# Fitting a nanobody to a Salmonella fimbrial subunit

The site on this fimbrial subunit from Salmonella enterica posed a mixed chemical problem. A helical stretch offered leucine and phenylalanine side chains, while a neighbouring strand and loop carried polar and charged groups. A binder had to cover the greasy part and find acceptable partners for the rest. Nothing was measured: all structures and outcomes here were computed.

Target sequence: MTLQDEFASLFTAAGQTAGDKDFTIELENCDANVYSSVQARFEGTLDGTDATILKNEDDAENIGVQILDKSSTPMTFNDLQAWSAAVALTEGVTELSMPFTARYISTAVPVKSGTVDATATFYLQYN

Starting nanobody (117 residues): QVQLQESGGGLVQAGGSLRLSCKASGISVSNSMMTWYRQAPGKERELVALINVEGKTYTVDSVKGRFTISRDNVQNTVYLEMNNLKPEDTAVYYCNAYSLSRRRDYWGQGTQVTVSS

Predicted structure:
């Protein structure tokens, strides 16, 4: 994704967010008779000490990425106990979409325009 | 309680104009990153325009020159002026506020804009 100069200039201090984009984790072969919900946790390379911010690995500067679960809570990365809000498994359903949102967060100012590339690995827990 | 209430949507002919309003309560629009998003049927929600706490604005290329975001701090309201509307602008428009004091997002329920050809 590319962060344009005009957009980058909107950030005036660290800790400001913008640019929410929805995504889903798609699950198949779920068994609602055995499990009632599913949660995800994420791992990735952090931007500094805030465990909610993924590092940008491309040339935009002073900008990171957060992931929100369906309750709009920032995910804590690299934490075995930091599970997303549970998504219910409906009786008779074998497929499920888990909704998440990615967004930009400034880590310092000025934010430098450029390419944003952040990655995370997810892990699932059936309950 | 924090609320964002959108209004001003409706049916309009191509080439027409609408002004959307997002009235906030429980938070201040002057201390928030205020964003308009839209979502057309079968498409992902997309950012349309943003106004920051200093009043600086950003508008995506597809609507640049046609849409203008503005803010009235006295009325605690954010506007989206939409001119030269096209059928592809048909969507539900959502107001979002990232409150700097509360450090979280709030969403309105959306207002439908339909542009007929």
């Amino acid at each position: 994704m590319t962060l344009q100069d005009e957009f980058a200039s909107l950030f005036t201090a660290a800790g400001q967010t913008a640019g929410d984009k929805d995504f889903t984790i798609e699950l198949e072969n779920c068994d609602a008779n055995v499990y009632s919900s599913v949660q995800a946790r994420f791992e990735g390379t952090l931007d500094g000490t805030d465990a909610t911010i993924l590092k940008n690995e491309d040339d935009a500067e002073n900008i990171g990425v957060q992931i929100l679960d369906k309750s709009s809570t920032p995910m804590t990365f690299n934490d075995l106990q930091a599970w997303s809000a549970a998504v219910a498994l409906t009786e008779g359903v074998t497929e499920l979409s888990m909704p998440f949102t990615a967004r930009y967060i400034s880590t310092a100012v000025p934010v430098k325009s450029g390419t944003v590339d952040a990655t995370a690995t997810f892990y699932l827990q059936y309950n | 309680q924090v609320q964002l209430q959108e209004s001003g949507g409706g049916l309009v002919q191509a080439g027409g104009s609408l002004r959307l309003s997002c009235k906030a309560s429980g938070i201040s629009v002057s201390n928030s990153m205020m964003t308009w998003y839209r979502q057309a049927p079968g498409k992902e929600r997309e950012l349309v325009a943003l106004i920051n706490v200093e009043g600086k604005t950003y508008t995506v290329d597809s609507v640049k020159g046609r849409f203008t975001i503005s803010r009235d701090n006295v009325q605690n309201t954010v506007y989206l002026e939409m001119n030269n509307l096209k059928p592809e602008d048909t969507a539900v428009y959502y107001c979002n506020a990232y409150s700097l004091s509360r450090r979280r997002d709030y969403w309105g329920q959306g207002t439908q804009v339909t542009v007929s050809s």

Residues are numbered sequentially along each chain, not by an antibody scheme. Each design was built on and compared with the working design, the best so far.

## Tyrosine 58 to glutamine

When tyrosine 58 to glutamine was introduced in CDR2, the predicted complex was far weaker. Tyr58 had rested against the target's Glu6, Phe7 and Leu10, and with glutamine no reliable binding arrangement emerged. A flexible amide probably could not replace a broad ring on this helix. Tyrosine stayed.

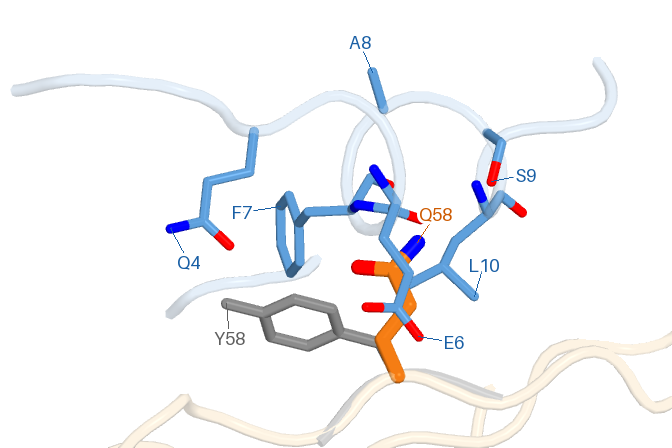
Tyrosine 58 to glutamine, laid onto the earlier pose, with the old side chain gray, the new one orange and target residues including Glu6, Phe7 and Leu10 blue. Here and below, any dashes link polar atoms that lie close in one sampled model; some don't hold up in repeat predictions, and the text doesn't count them.

## Aspartate 105 to proline

With aspartate 105 to proline in CDR3, predicted binding was stronger than for the working design. Asp105 had formed a salt bridge with the target's Arg103 but sat near the like charge of its Asp20. Proline only grazed target Thr17 and Arg103. Elsewhere, binder Met33 reached target Phe11, binder Tyr37 hydrogen-bonded to the target's Gly19 backbone, and binder Arg45 settled against target Asp22. Relief of repulsion, a stiffer loop, or both may have outweighed the lost salt bridge. Pro105 was carried forward.

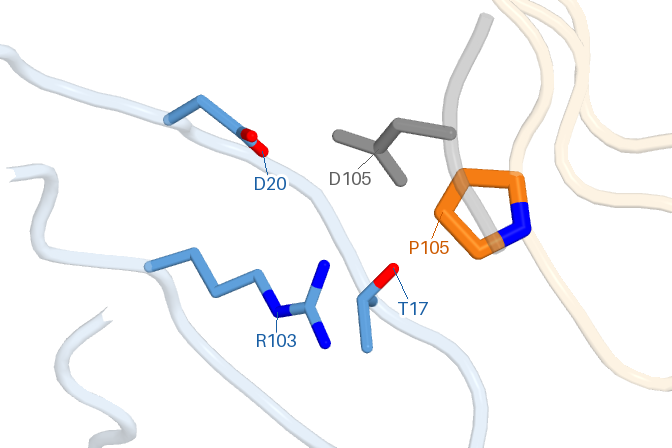
Aspartate 105 to proline, with target Thr17, Asp20 and Arg103.

## Tyrosine 58 to threonine

Tyrosine 58 to threonine came out far worse than the working design in the prediction. Where the ring had covered target Glu6, Phe7 and Leu10, threonine left the nanobody without a dependable placement. It kept a hydroxyl but, like glutamine, lacked the aromatic surface that seemed to matter here. The mutation was dropped.

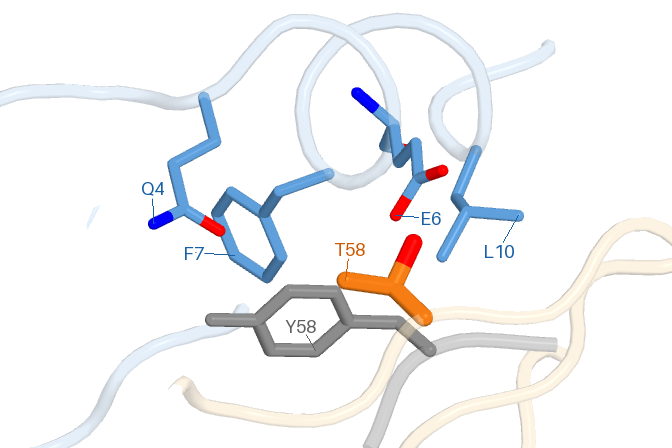
Tyrosine 58 to threonine, with target Glu6, Phe7 and Leu10.

## Leucine 50 to phenylalanine

Leucine 50 to phenylalanine in CDR2 was predicted to weaken binding greatly. Leu50 had leaned on the target's Leu10, whereas the mutant could not be placed with confidence. Both side chains are hydrophobic, so the ring was probably too large or too flat for the space. It was not kept.

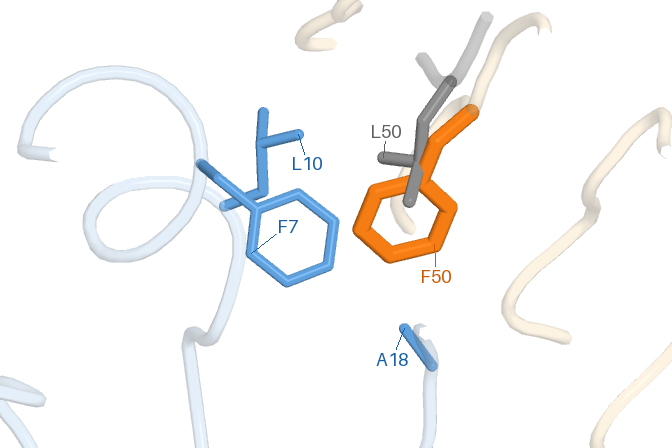
Leucine 50 to phenylalanine, with target Phe7, Leu10 and Ala18.

## Glutamate 54 to lysine

Under glutamate 54 to lysine in CDR2, the modelled interaction was essentially unaffected. Either side chain lay against the target's Thr12, although binder Arg45 lost its packing with target Asp22. Charge apparently mattered little beside this neutral threonine, which either residue could touch with its carbon stem. Glu54 remained.

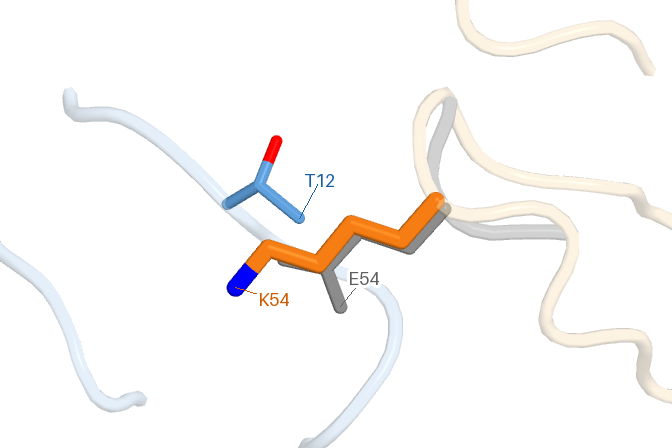
Glutamate 54 to lysine, with target Thr12.

## Methionine 33 to asparagine

When methionine 33 to asparagine was introduced in CDR1, the computed complex was much weaker. Met33 had spanned the target's Leu10, Phe11 and Gln16, and the mutant gave no trustworthy arrangement. Short, polar asparagine was presumably a poor substitute for a long, pliable chain on a largely greasy patch. Methionine was retained.

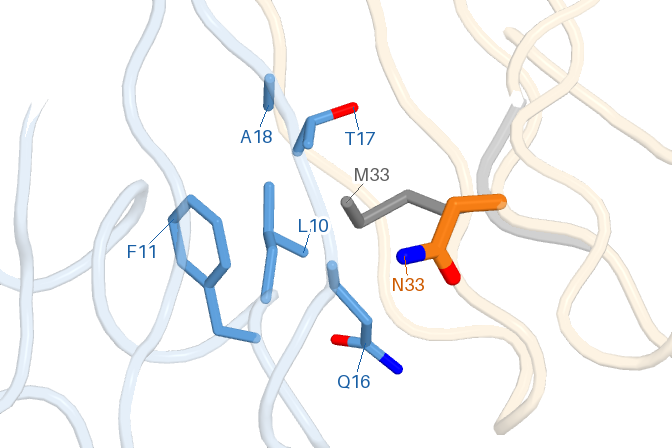
Methionine 33 to asparagine, with target Leu10, Phe11 and Gln16.

## Proline 105 to leucine

With proline 105 to leucine in place, predicted binding fell far below that of the working design. Proline had only brushed target Thr17 and Arg103, yet leucine left the whole placement uncertain. Removing aspartate's charge was evidently not sufficient at this position; proline's compactness or backbone restraint probably counted too. Leucine was discarded.

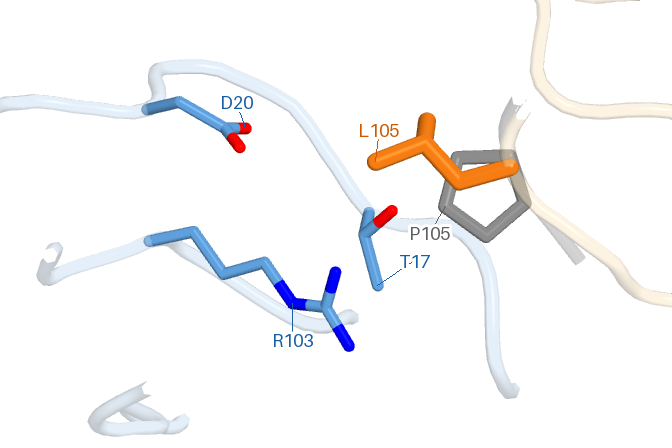
Proline 105 to leucine, laid onto the earlier pose, with target Thr17, Asp20 and Arg103.

## Proline 105 to glutamine

Proline 105 to glutamine was computed to be worse than the working design. Gln105 exchanged proline's light contacts for a hydrogen bond to the target's Asp20, but binder Met33 lost target Phe11 and binder Val53 lost target Thr12. The new bond apparently did not repay a poorer fit elsewhere. Proline stayed.

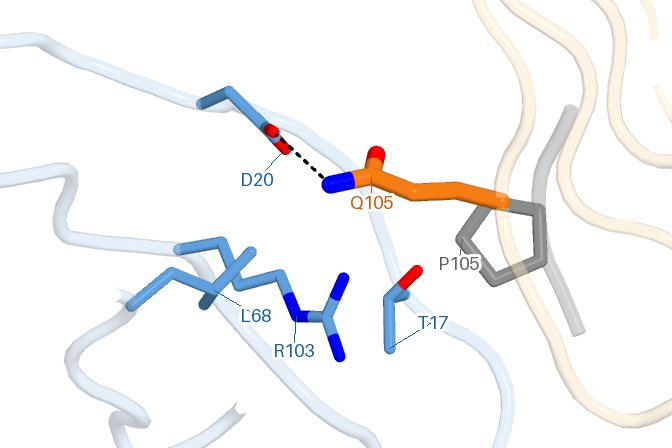
Proline 105 to glutamine, with target Thr17, Asp20, Leu68 and Arg103.

## Leucine 50 to isoleucine

Leucine 50 to isoleucine was predicted to strengthen binding. Leucine had touched only the target's Leu10, while isoleucine also engaged Phe7, though binder Met33 lost target Gln16. Branching closer to the backbone probably suited the helix surface without the bulk of phenylalanine. Ile50 joined Pro105 in the working design.

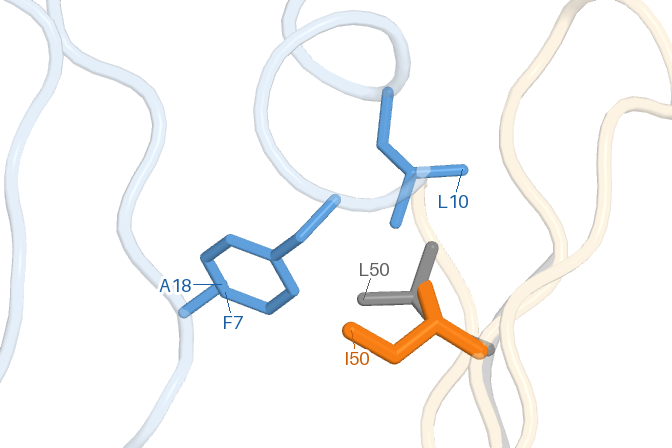
Leucine 50 to isoleucine, with target Phe7, Leu10 and Ala18.

## Isoleucine 50 to leucine, glutamate 54 to isoleucine and threonine 57 to histidine

Under isoleucine 50 to leucine, glutamate 54 to isoleucine and threonine 57 to histidine, all in CDR2, the modelled interaction was disfavoured. Leu50 kept target Leu10 but gave up Phe7, and Ile54 no longer held target Thr12. His57, like threonine, only skimmed target Leu10. The earlier single mutation at position 50 suggested that returning to leucine contributed, but the other effects could not be separated. None was kept.

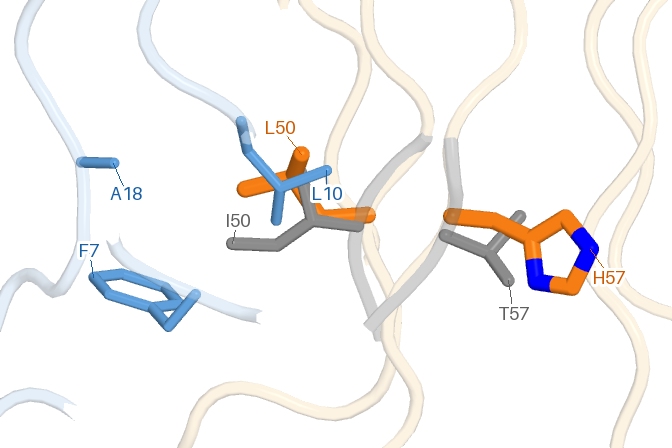
Isoleucine 50 to leucine and threonine 57 to histidine, with target Phe7, Leu10 and Ala18.

## Arginine 103 to leucine

When arginine 103 to leucine was introduced in the binder's CDR3, the predicted complex was far weaker. Neither side chain touched the target consistently, and the only other change was new packing of binder Glu44 against target Asp22. The contacts did not explain the result. Arginine was retained.

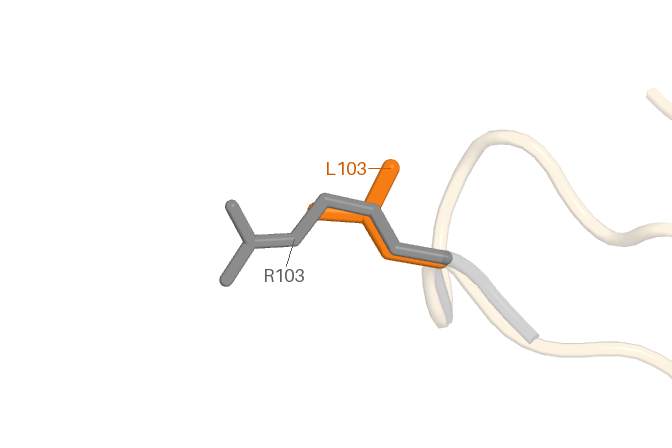
Arginine 103 to leucine in the binder, with no target residue close enough to be drawn.

## Serine 28 to threonine, threonine 57 to tyrosine and tyrosine 98 to histidine

With serine 28 to threonine in CDR1, threonine 57 to tyrosine in CDR2 and tyrosine 98 to histidine in CDR3, predicted binding was stronger than for the working design. Position 28 made no lasting contact either way, and position 57 still just brushed target Leu10. Tyr98 had lain along target Gly15, Gln16 and Thr17, hydrogen-bonding to the Gly15 backbone. His98 instead lay against Thr17, Ala18 and Asp20, with hydrogen bonds to Thr17 and Asp20.

Nearby, binder Asn96 gained a hydrogen bond to target Asp20, the backbone of binder Arg103 bonded to the target's own Arg103, and binder Arg104 met target Ser72. Binder Tyr37 gave up hydrogen bonds to target Gly19 and Asp20, and binder Val53 left target Thr12. Histidine's small polar ring plausibly suited this strand, but no mutation was tested alone, so none could take the credit. All three were carried forward.

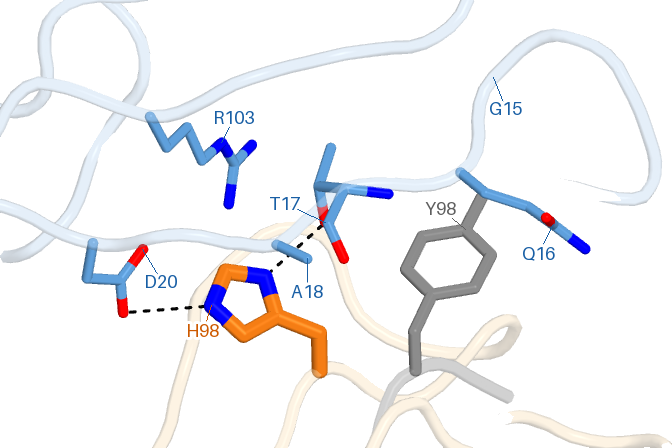
Tyrosine 98 to histidine, with target Gly15, Gln16, Thr17, Ala18 and Asp20.

## Isoleucine 50 to valine

Isoleucine 50 to valine was predicted to be about equivalent to the working design. Val50 preserved the contacts with target Phe7 and Leu10. Valine shares isoleucine's branching, which suggested that this shape mattered more than the extra carbon. Ile50 remained.

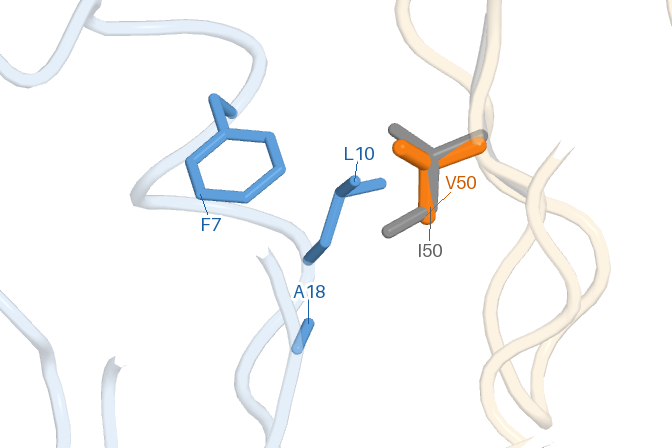
Isoleucine 50 to valine, with target Phe7, Leu10 and Ala18.

## Asparagine 52 to valine, glutamate 54 to tyrosine and lysine 56 to leucine

Asparagine 52 to valine, glutamate 54 to tyrosine and lysine 56 to leucine, together in CDR2, were predicted to weaken binding sharply. Asn52 and Lys56 had lain against target Leu10, with Asn52 also hydrogen-bonding to its backbone, and Glu54 had touched target Thr12. The mutant had no credible placement. Valine's side chain cannot make that hydrogen bond, but any of the mutations could have been responsible. All were dropped.

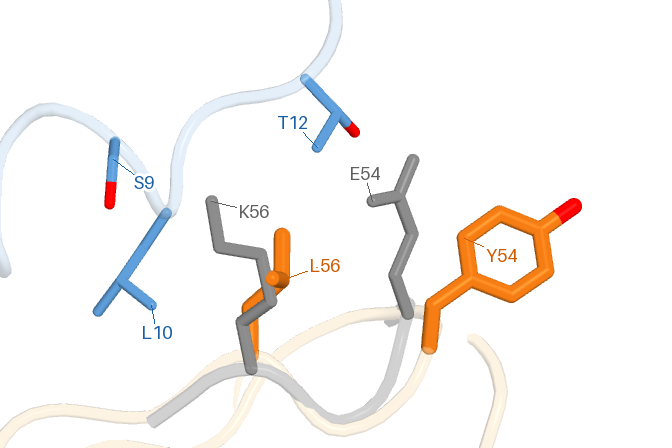
Glutamate 54 to tyrosine and lysine 56 to leucine, laid onto the earlier pose, with target Ser9, Leu10 and Thr12.

## Asparagine 96 to lysine

Under asparagine 96 to lysine in CDR3, the computed interaction was strongly disfavoured. A salt bridge replaced asparagine's hydrogen bond to target Asp20. Binder Tyr37 regained its bonds to target Gly19 and Asp20, and binder Val53 returned to target Thr12. However, binder His98 lost its Asp20 hydrogen bond and Ala18 contact, and binder Lys64 lost its salt bridge to target Glu6. The longer, charged lysine may have disrupted the arrangement around Asp20. Asn96 stayed.

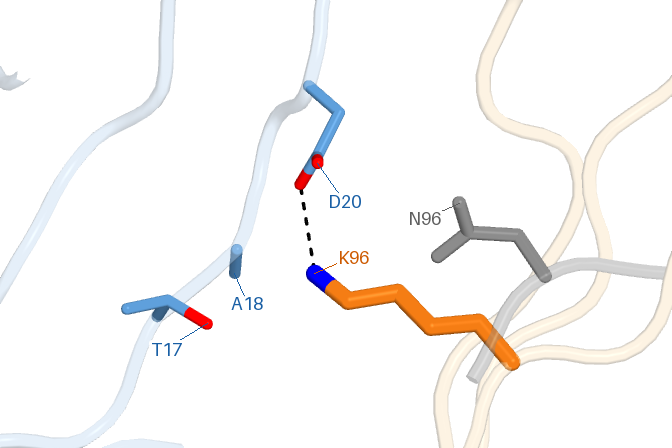
Asparagine 96 to lysine, with target Thr17, Ala18 and Asp20.

## What the target wants from a binder

The best design carried serine 28 to threonine, leucine 50 to isoleucine, threonine 57 to tyrosine, tyrosine 98 to histidine and aspartate 105 to proline. It was predicted to bind far better than the starting nanobody, with a confidently modelled interface.

Final sequence: QVQLQESGGGLVQAGGSLRLSCKASGITVSNSMMTWYRQAPGKERELVAIINVEGKYYTVDSVKGRFTISRDNVQNTVYLEMNNLKPEDTAVYYCNAHSLSRRRPYWGQGTQVTVSS

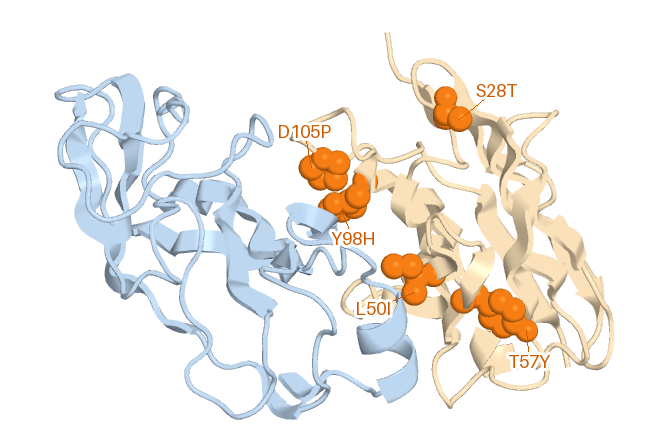
The whole final complex, with the target pale blue, the binder pale orange and side chains that differ from the start as orange spheres.

Around the target's Phe7, Leu10 and Phe11, the predictions favoured closely fitted hydrophobic side chains: methionine at binder position 33, isoleucine or valine at 50, and tyrosine at 58. Binder Asn52 added a hydrogen bond to the target backbone, while position 54 accepted either charge.

Around target Thr17 and Asp20, the favoured design offered hydrogen-bonding partners in Tyr37, Asn96 and His98, although histidine's individual contribution was unresolved. Proline was preferred at 105, where it finally rested against target Leu68, and arginine over leucine at binder position 103. Framework residues Glu44, Arg45 and Lys64 formed salt bridges with target Lys21, Asp22 and Glu6 respectively, but were never varied.

The predictions argued against smaller polar residues at 33 or 58, phenylalanine at 50, and making 52, 54 and 56 hydrophobic all at once. They also argued against approaching target Asp20 with Gln105 or Lys96, whose new bonds came at the cost of contacts elsewhere.